# Mutating a minibinder against a Uma2 family endonuclease

The target is a Uma2 family endonuclease from the Bacteroidota/Chlorobiota group.

Target sequence: METTTIHSDYELERGKPMPSKNHAQLQHRLNVLLLPFTDRFDIMTELGLELPSGKAVPDVCLYPKQIYDWEKDEVRMTAPPVTTIEILSPTQAVNDLVEKIRAVYFPASVKSAWIILPPLKTLYIFYPDRPTETFTHGLVKDAATAVELRMEDLFK

Starting binder: SEEEETRREWLATFIQNLELMEEILKKLDESDISEELKEDLQEVIDFAANFTPEVSLEELAKKLRLAHKVYINLDSALAIKKRREAAEEEEEN

Structure prediction before any mutation:
């Protein structure tokens, strides 16, 4: 069995390559900065989604507070998150993430979707029915959830 | 070198982004595109038309950020257009 095929199958299911050094660290920092909002949201990483519109694995996503039964797990979530967050990897094209947002997340009623471009220190928030917001410095605020963070804390 | 590899990657991304913008532009009318977006788009086009190897990596990064901004804003304009057209059809029925 081909080693490349094994890596390709996993990466194909994720819809993106394995996380790089900067991707992984940024994902960690993002989760830390989102901690103040865990009174309203459950934050999940690398969660497998099986939505009516398709399968996806967002880097980070936000759900309304959930009830957990540790003896009865859900291997794939069928209910959509409120917000998805995708971090662009060095070998990935931005259009792949935008297409996932438009074809998978928004048709399933995700309310906002973030794309973070680490080498350019830029963050976008997409909405299904309002213009995309662009952030390069200062306060980032999601209009759908009121979740916020500072760009300087994310890229320090 | 690491800088040469970064330059090559960023240039390839910039070129791919131009191709994607072209595809979206085919689906938009001039009235769908704000004056600010038209200005940004023109700046990207001008950079591409006048590209030279002497451009600094910093300038290339700046233009790549602009190209991503333009692509994303064109995508947003298309989404708004599609939602408006759906709403108009609903009113007619």

All structures here are models, and their binding effects are predicted rather than measured.

## 1. Binder His68 and Leu74

Changing histidine 68 to methionine and leucine 74 to phenylalanine gives a much stronger predicted binder than the start. Both are on helix 3. Met68 meets the target's Val94, Leu117 and Leu120 as histidine did, and probably suits that greasy patch better. The binder's Arg65 also gains a hydrogen bond to the target's Leu120 backbone. Residue 74 makes no lasting contact either way, though its contribution can't be separated. This mutant becomes the reference, the design to beat.

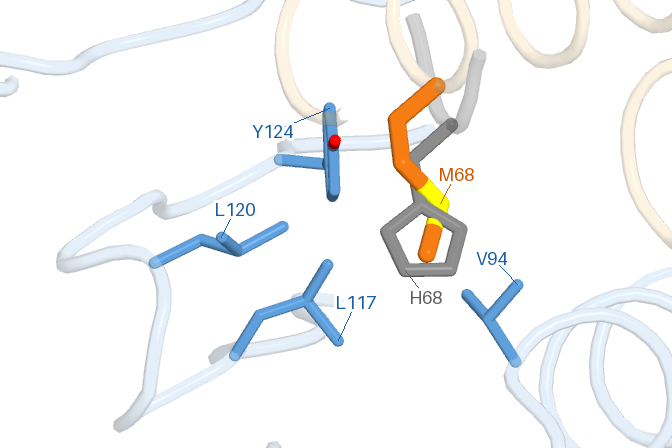
Histidine 68 (gray, old) to methionine (orange, new), with target Val94, Leu117, Leu120 and Tyr124 in blue. Here and below, any dashes link polar atoms that lie close in one sampled model; the description keeps to bonds found in a majority of the models.

## 2. Binder Arg83

With arginine 83 to methionine, the binder is predicted to associate about as readily as the reference. This helix 3 residue loses its hydrogen bond to the target's Pro128 backbone but still touches Asp129, so that bond seems dispensable. Arg83 stays.

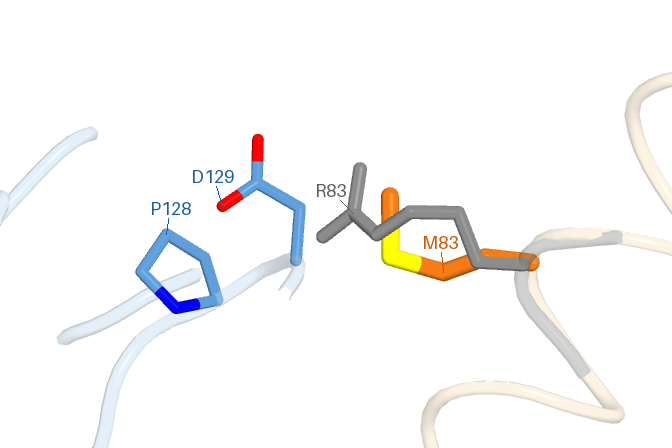
Arginine 83 to methionine, beside target Pro128 and Asp129.

## 3. Binder Leu20 and Asp75

Leucine 20 to glutamine with aspartate 75 to isoleucine looks like a big downgrade in silico, and no reliable complex emerges. In the reference, Leu20 on helix 1 rests against the target's Asn95, and Asp75 on helix 3 forms a salt bridge with its Arg102. Isoleucine offers arginine no polar partner, but either mutation could be responsible. Neither is kept.

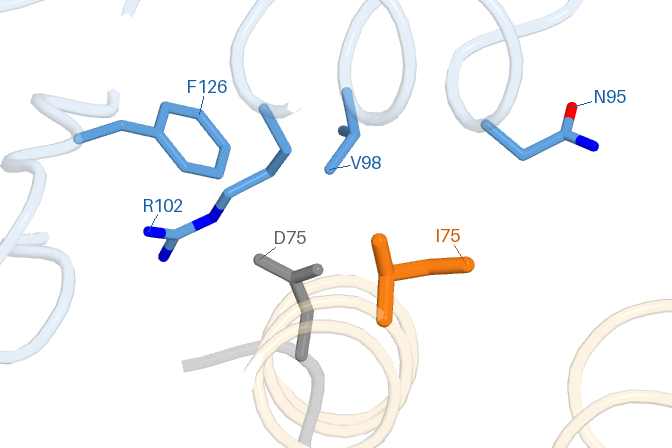
Aspartate 75 to isoleucine, near target Asn95, Val98, Arg102 and Phe126.

## 4. Binder Ala12

For alanine 12 to serine, we'd expect binding on par with the reference. This helix 1 position doesn't engage the target with either side chain, so Ala12 remains.

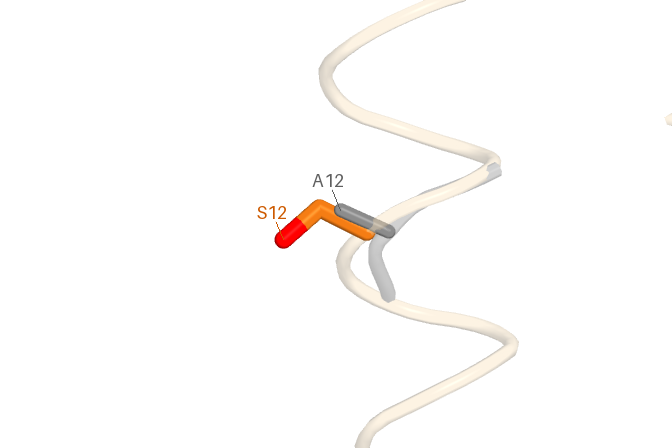
Alanine 12 to serine, with no target residue close enough to draw.

## 5. Binder Asn73 and Ser76

Adding asparagine 73 to tyrosine and serine 76 to glutamine should make binding far weaker, according to the model, which finds no convincing placement. In the reference, Asn73 grazes the target's Thr132 and Ser76 hydrogen-bonds to its backbone. Larger residues may not fit where helix 3 runs against this loop. Both mutations are dropped.

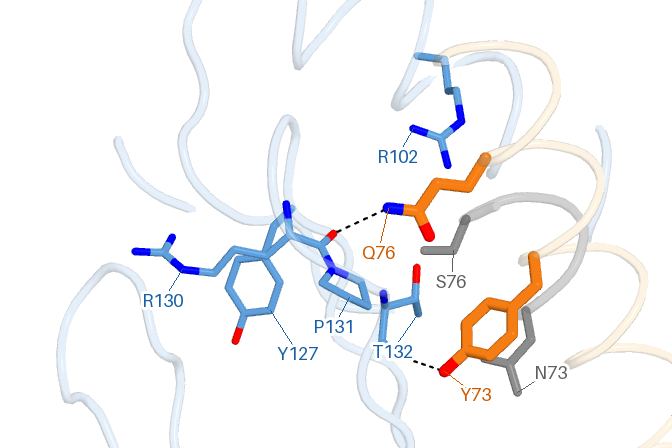
Asparagine 73 to tyrosine and serine 76 to glutamine, near target Arg102, Arg130, Pro131 and Thr132.

## 6. Binder Met68 and Tyr71

The predicted outcome for methionine 68 to tyrosine with tyrosine 71 to tryptophan is a gain over the reference. The target partners are unchanged: Val94, Leu117 and Leu120 for residue 68, and Val94, Asn95 and Val98 for residue 71. Bigger aromatics plausibly cover this mostly nonpolar surface more fully, though the credit can't be divided. Both join the reference.

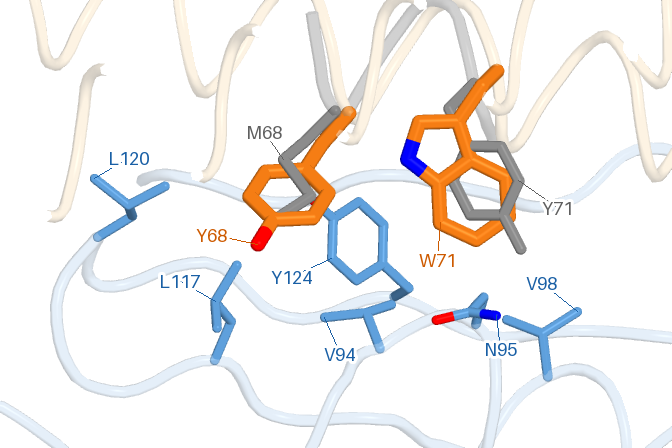
Methionine 68 to tyrosine and tyrosine 71 to tryptophan, against target Val94, Asn95, Val98, Leu117 and Leu120.

## 7. Binder Ala61

Alanine 61 to phenylalanine makes a much weaker predicted binder. On helix 3, alanine only brushes the target's Leu120. The ring presses against it, while the binder's Trp10 switches from Leu120 to the neighboring Pro119. My reading is that the extra bulk disturbs an existing fit. Ala61 stays.

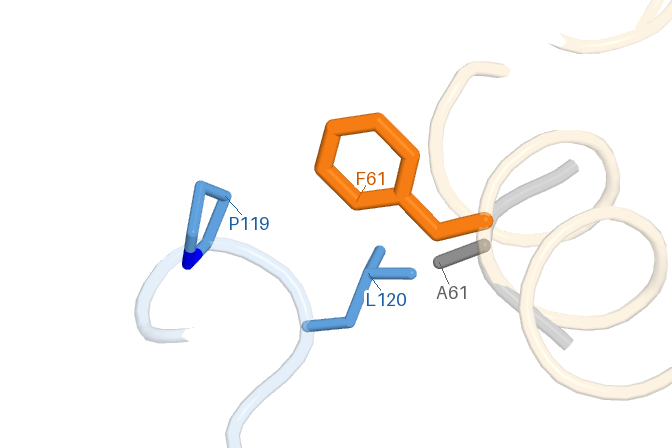
Alanine 61 to phenylalanine, beside target Pro119 and Leu120.

## 8. Binder Ile72

With isoleucine 72 to phenylalanine, the binder is predicted to associate far more readily. Phe72 keeps isoleucine's contacts with the target's Tyr124, Phe126 and Thr132 and also reaches Val94 and Val98, apparently filling the space between the target's helix and strand.

Nearby, the binder's Arg65 gains contact with the target's Thr122 and a backbone hydrogen bond with its Tyr124, which the binder's Tyr68 now touches too. Binder Arg83 gives up its bond to target Pro128. This is the new reference.

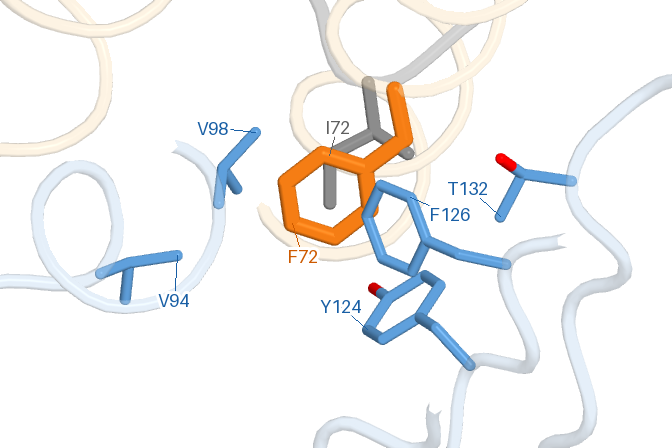
Isoleucine 72 to phenylalanine, among target Val94, Val98, Tyr124, Phe126 and Thr132.

## 9. Binder Val44 and Lys82

Valine 44 to leucine with lysine 82 to arginine looks like a wash in silico. Neither site, on helices 2 and 3 respectively, holds on to the target. Hydrogen bonds appear from binder Tyr68 to the target's Pro90 backbone and from binder Ser76 to its Arg102, without evident benefit. The reference stands.

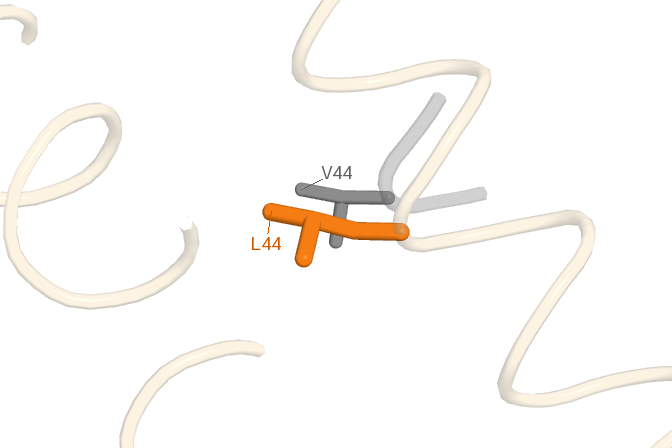
Valine 44 to leucine, with no target residue in drawing range.

## 10. Binder Phe72

For phenylalanine 72 to tyrosine, we'd expect far weaker binding, and the model gives no dependable complex. The only addition is a hydroxyl. Among the target's valines and aromatics, it probably lacks room or a hydrogen-bonding partner. Phe72 is retained.

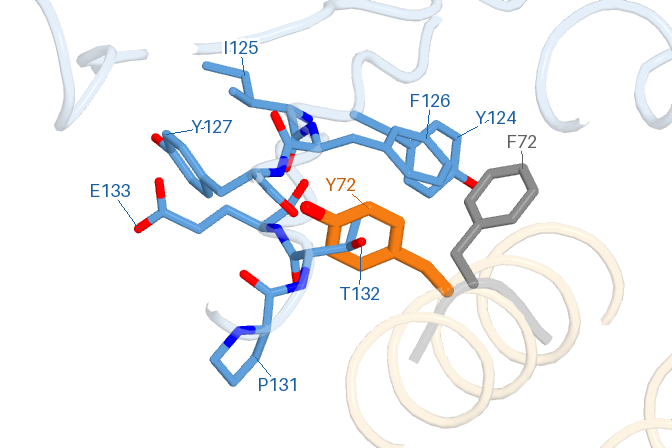
Phenylalanine 72 to tyrosine, laid onto the earlier design's pose near target Tyr124, Phe126 and Thr132.

## 11. Binder Arg65 and Ile80

Adding arginine 65 to threonine and isoleucine 80 to aspartate is predicted to weaken binding sharply, leaving no trustworthy pose. Threonine is probably too short to span the target's Leu120, Thr122 and Tyr124 as Arg65 does. Further along helix 3, Ile80 lies against the target's Asp129 and Arg130, where a new carboxylate could be repelled by Asp129. Either might explain the result, and neither is kept.

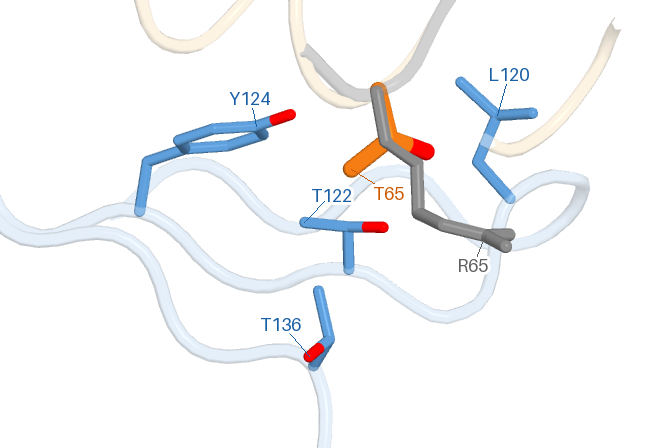
Arginine 65 to threonine, laid onto the earlier design's pose near target Leu120, Thr122, Tyr124 and Thr136.

## 12. Binder Ala86

The computed outcome for alanine 86 to glycine is a wash. Glycine tends to loosen helices, but this spot late in helix 3 has no stable target contact before or after. Ala86 remains.

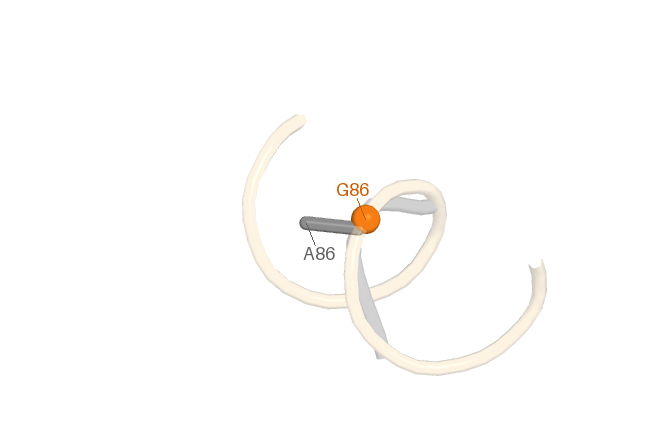
Alanine 86 to glycine, with no target residue nearby to show.

## 13. Binder Arg65 and Lys69

Arginine 65 to phenylalanine with lysine 69 to asparagine yields a much weaker predicted binder. Phe65 loses arginine's hydrogen bonds and only skims the target's Leu120 and Tyr124. Lys69 leaned on the target's Thr134, which the shorter asparagine hardly reaches.

The binder's Trp10, Tyr68 and Phe72 also lose contact with target Leu120, Tyr124 and Thr132 respectively, although its Ile80 picks up target Pro131. The long side chains may help seat the helix along the strands. Both stay in the reference.

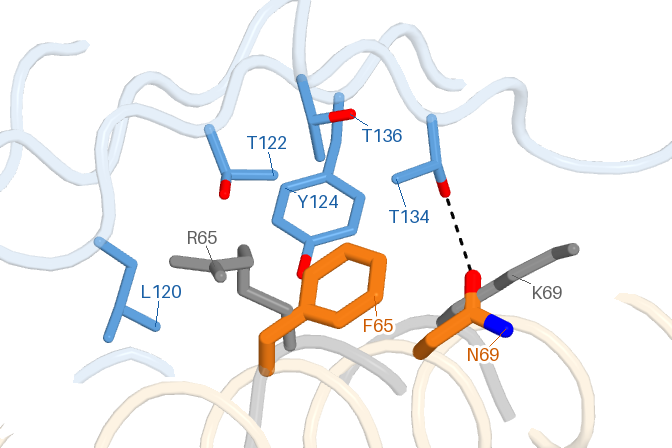
Arginine 65 to phenylalanine and lysine 69 to asparagine, near target Leu120, Thr122, Tyr124 and Thr134.

## 14. Binder Leu25

With leucine 25 to glutamate, predicted association matches the reference's. Neither side chain at this helix 1 site engages the target, which may be why the charge goes unnoticed. Leu25 stays.

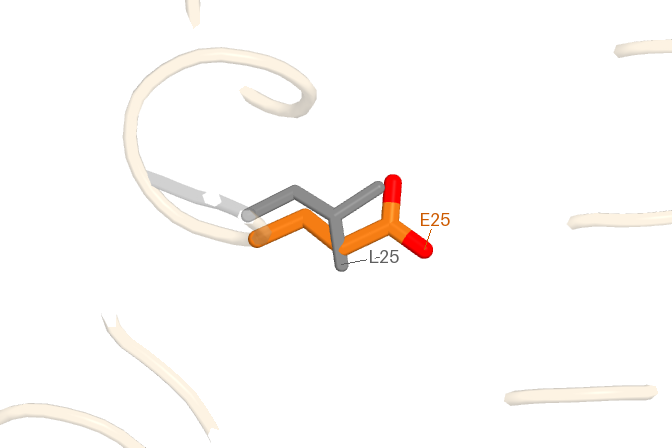
Leucine 25 to glutamate, with no target residue close enough to appear.

## 15. Binder Ala61 and Phe72

Alanine 61 to arginine with phenylalanine 72 to threonine looks like a major downgrade in silico. Arg61 merely grazes the target's Pro119 and Leu120, while Thr72 no longer reaches its Val94 and Val98. Binder Trp10 lets go of target Leu120, and binder Arg65 of target Thr122 and Tyr124. Crowding at 61 and an underfilled space at 72 would both fit the earlier mutants. Neither mutation is kept.

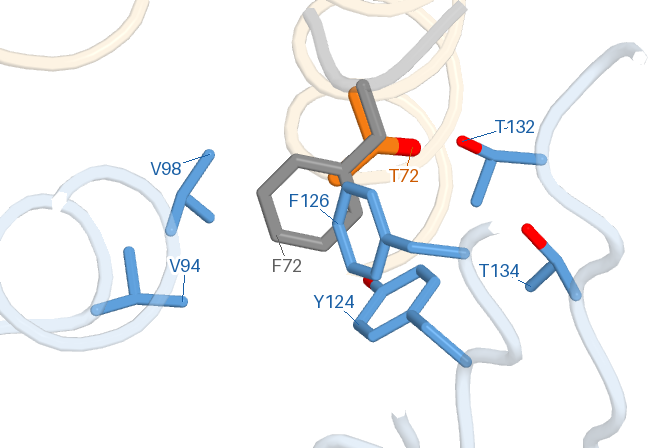
Phenylalanine 72 to threonine, among target Val94, Val98, Tyr124, Phe126 and Thr132.

## 16. Binder Asn73 and Ser76

For asparagine 73 to tyrosine with serine 76 to phenylalanine, we'd expect weaker binding. Both original residues hydrogen-bond to the target's Thr132 in the current reference. The rings instead lie on the adjoining loop, Tyr73 against Pro131 and Phe76 against Asp129, Arg130 and Pro131.

Binder Arg83 gains polar bonds to target Pro128 and Asp129, and binder Ala79 meets target Arg102, but binder Arg65, Lys69 and Ile80 all lose contacts. The new packing seems a poor trade. Since mutant 5 also contains Tyr73, the blame can't be pinned on position 76. The reference stands.

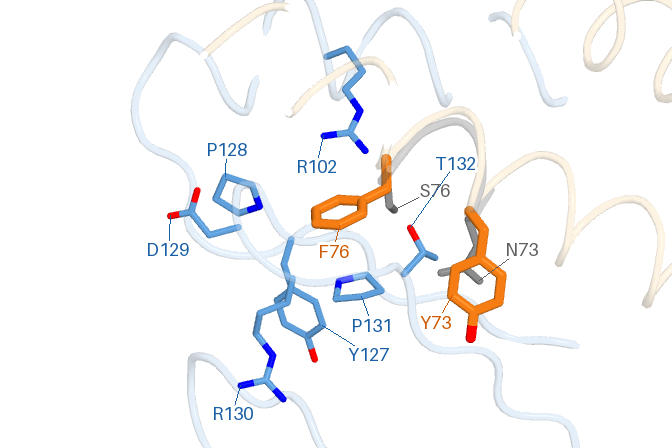
Asparagine 73 to tyrosine and serine 76 to phenylalanine, along target Asp129, Arg130, Pro131 and Thr132.

## 17. Binder Lys62

Adding lysine 62 to serine should leave predicted binding no different. Despite sitting on helix 3, neither residue makes a persistent target contact. Lys62 is retained.

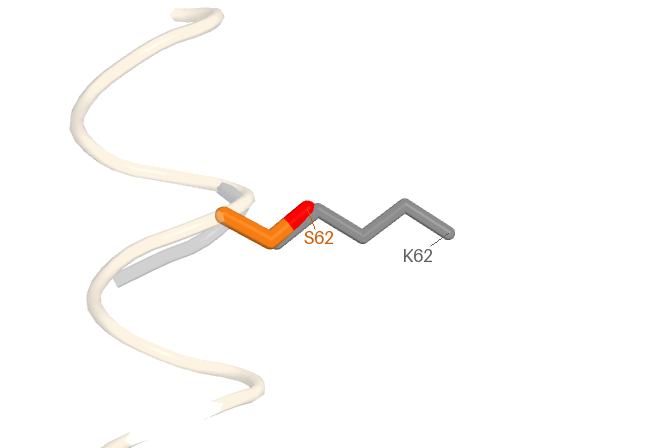
Lysine 62 to serine, with no target residue near enough to draw.

## 18. Binder Trp10 and Asp75

The predicted outcome for tryptophan 10 to phenylalanine with aspartate 75 to serine is a wash. Phe10, on helix 1, still covers the target's Leu120, and Ser75 replaces the salt bridge to its Arg102 with a hydrogen bond. Binder Ser76 also turns to Arg102, giving up target Pro131 and the Thr132 backbone. A neutral polar partner seems enough for Arg102 here. Neither mutation is carried forward.

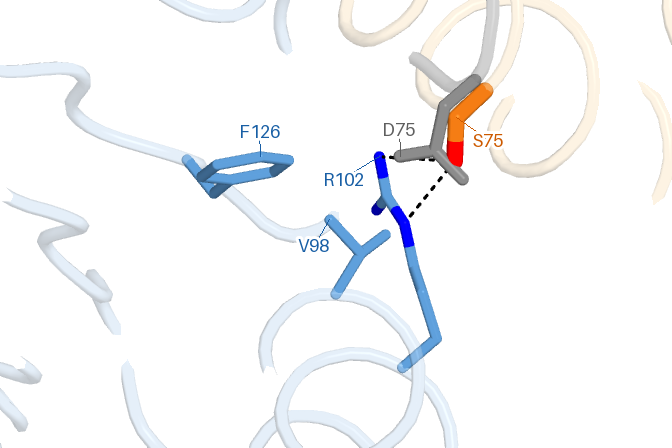
Aspartate 75 to serine, near target Val98, Arg102 and Phe126.

## The final design and what the target wants

The best design is mutant 8, with Tyr68, Trp71, Phe72 and Phe74 as its changes from the start. Its modelled interface is confident, and its predicted binding is far stronger than the starting binder's.

Final sequence: SEEEETRREWLATFIQNLELMEEILKKLDESDISEELKEDLQEVIDFAANFTPEVSLEELAKKLRLAYKVWFNFDSALAIKKRREAAEEEEEN

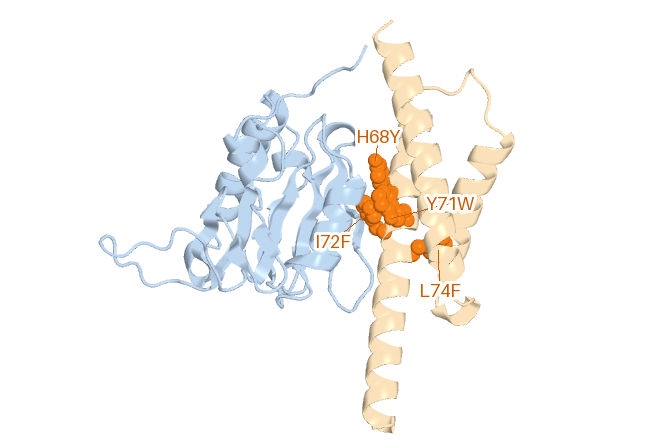
The final complex, with the target pale blue, the binder pale orange and side chains that differ from the start as orange spheres.

The predictions favor large aromatics at binder positions 68, 71 and 72, covering the target's Val94, Val98, Leu117, Leu120, Tyr124 and Phe126. The clearest case is phenylalanine at 72, where isoleucine and tyrosine both do far worse.

Around that core, they favor keeping the binder's long Arg65 and Lys69 along the target's strands, small polar Asn73 and Ser76 by its Thr132, and Ile80 against the preceding loop, though these were only mutated in pairs. Binder position 75 appears to suit a polar partner for target Arg102, and position 10 accepts tryptophan or phenylalanine over target Leu120.

They disfavor bulk at binder position 61, a ring hydroxyl at 72, and enlarging 73 and 76 together. The mutations tried at 12, 25, 44, 62, 82, 83 and 86 make little predicted difference.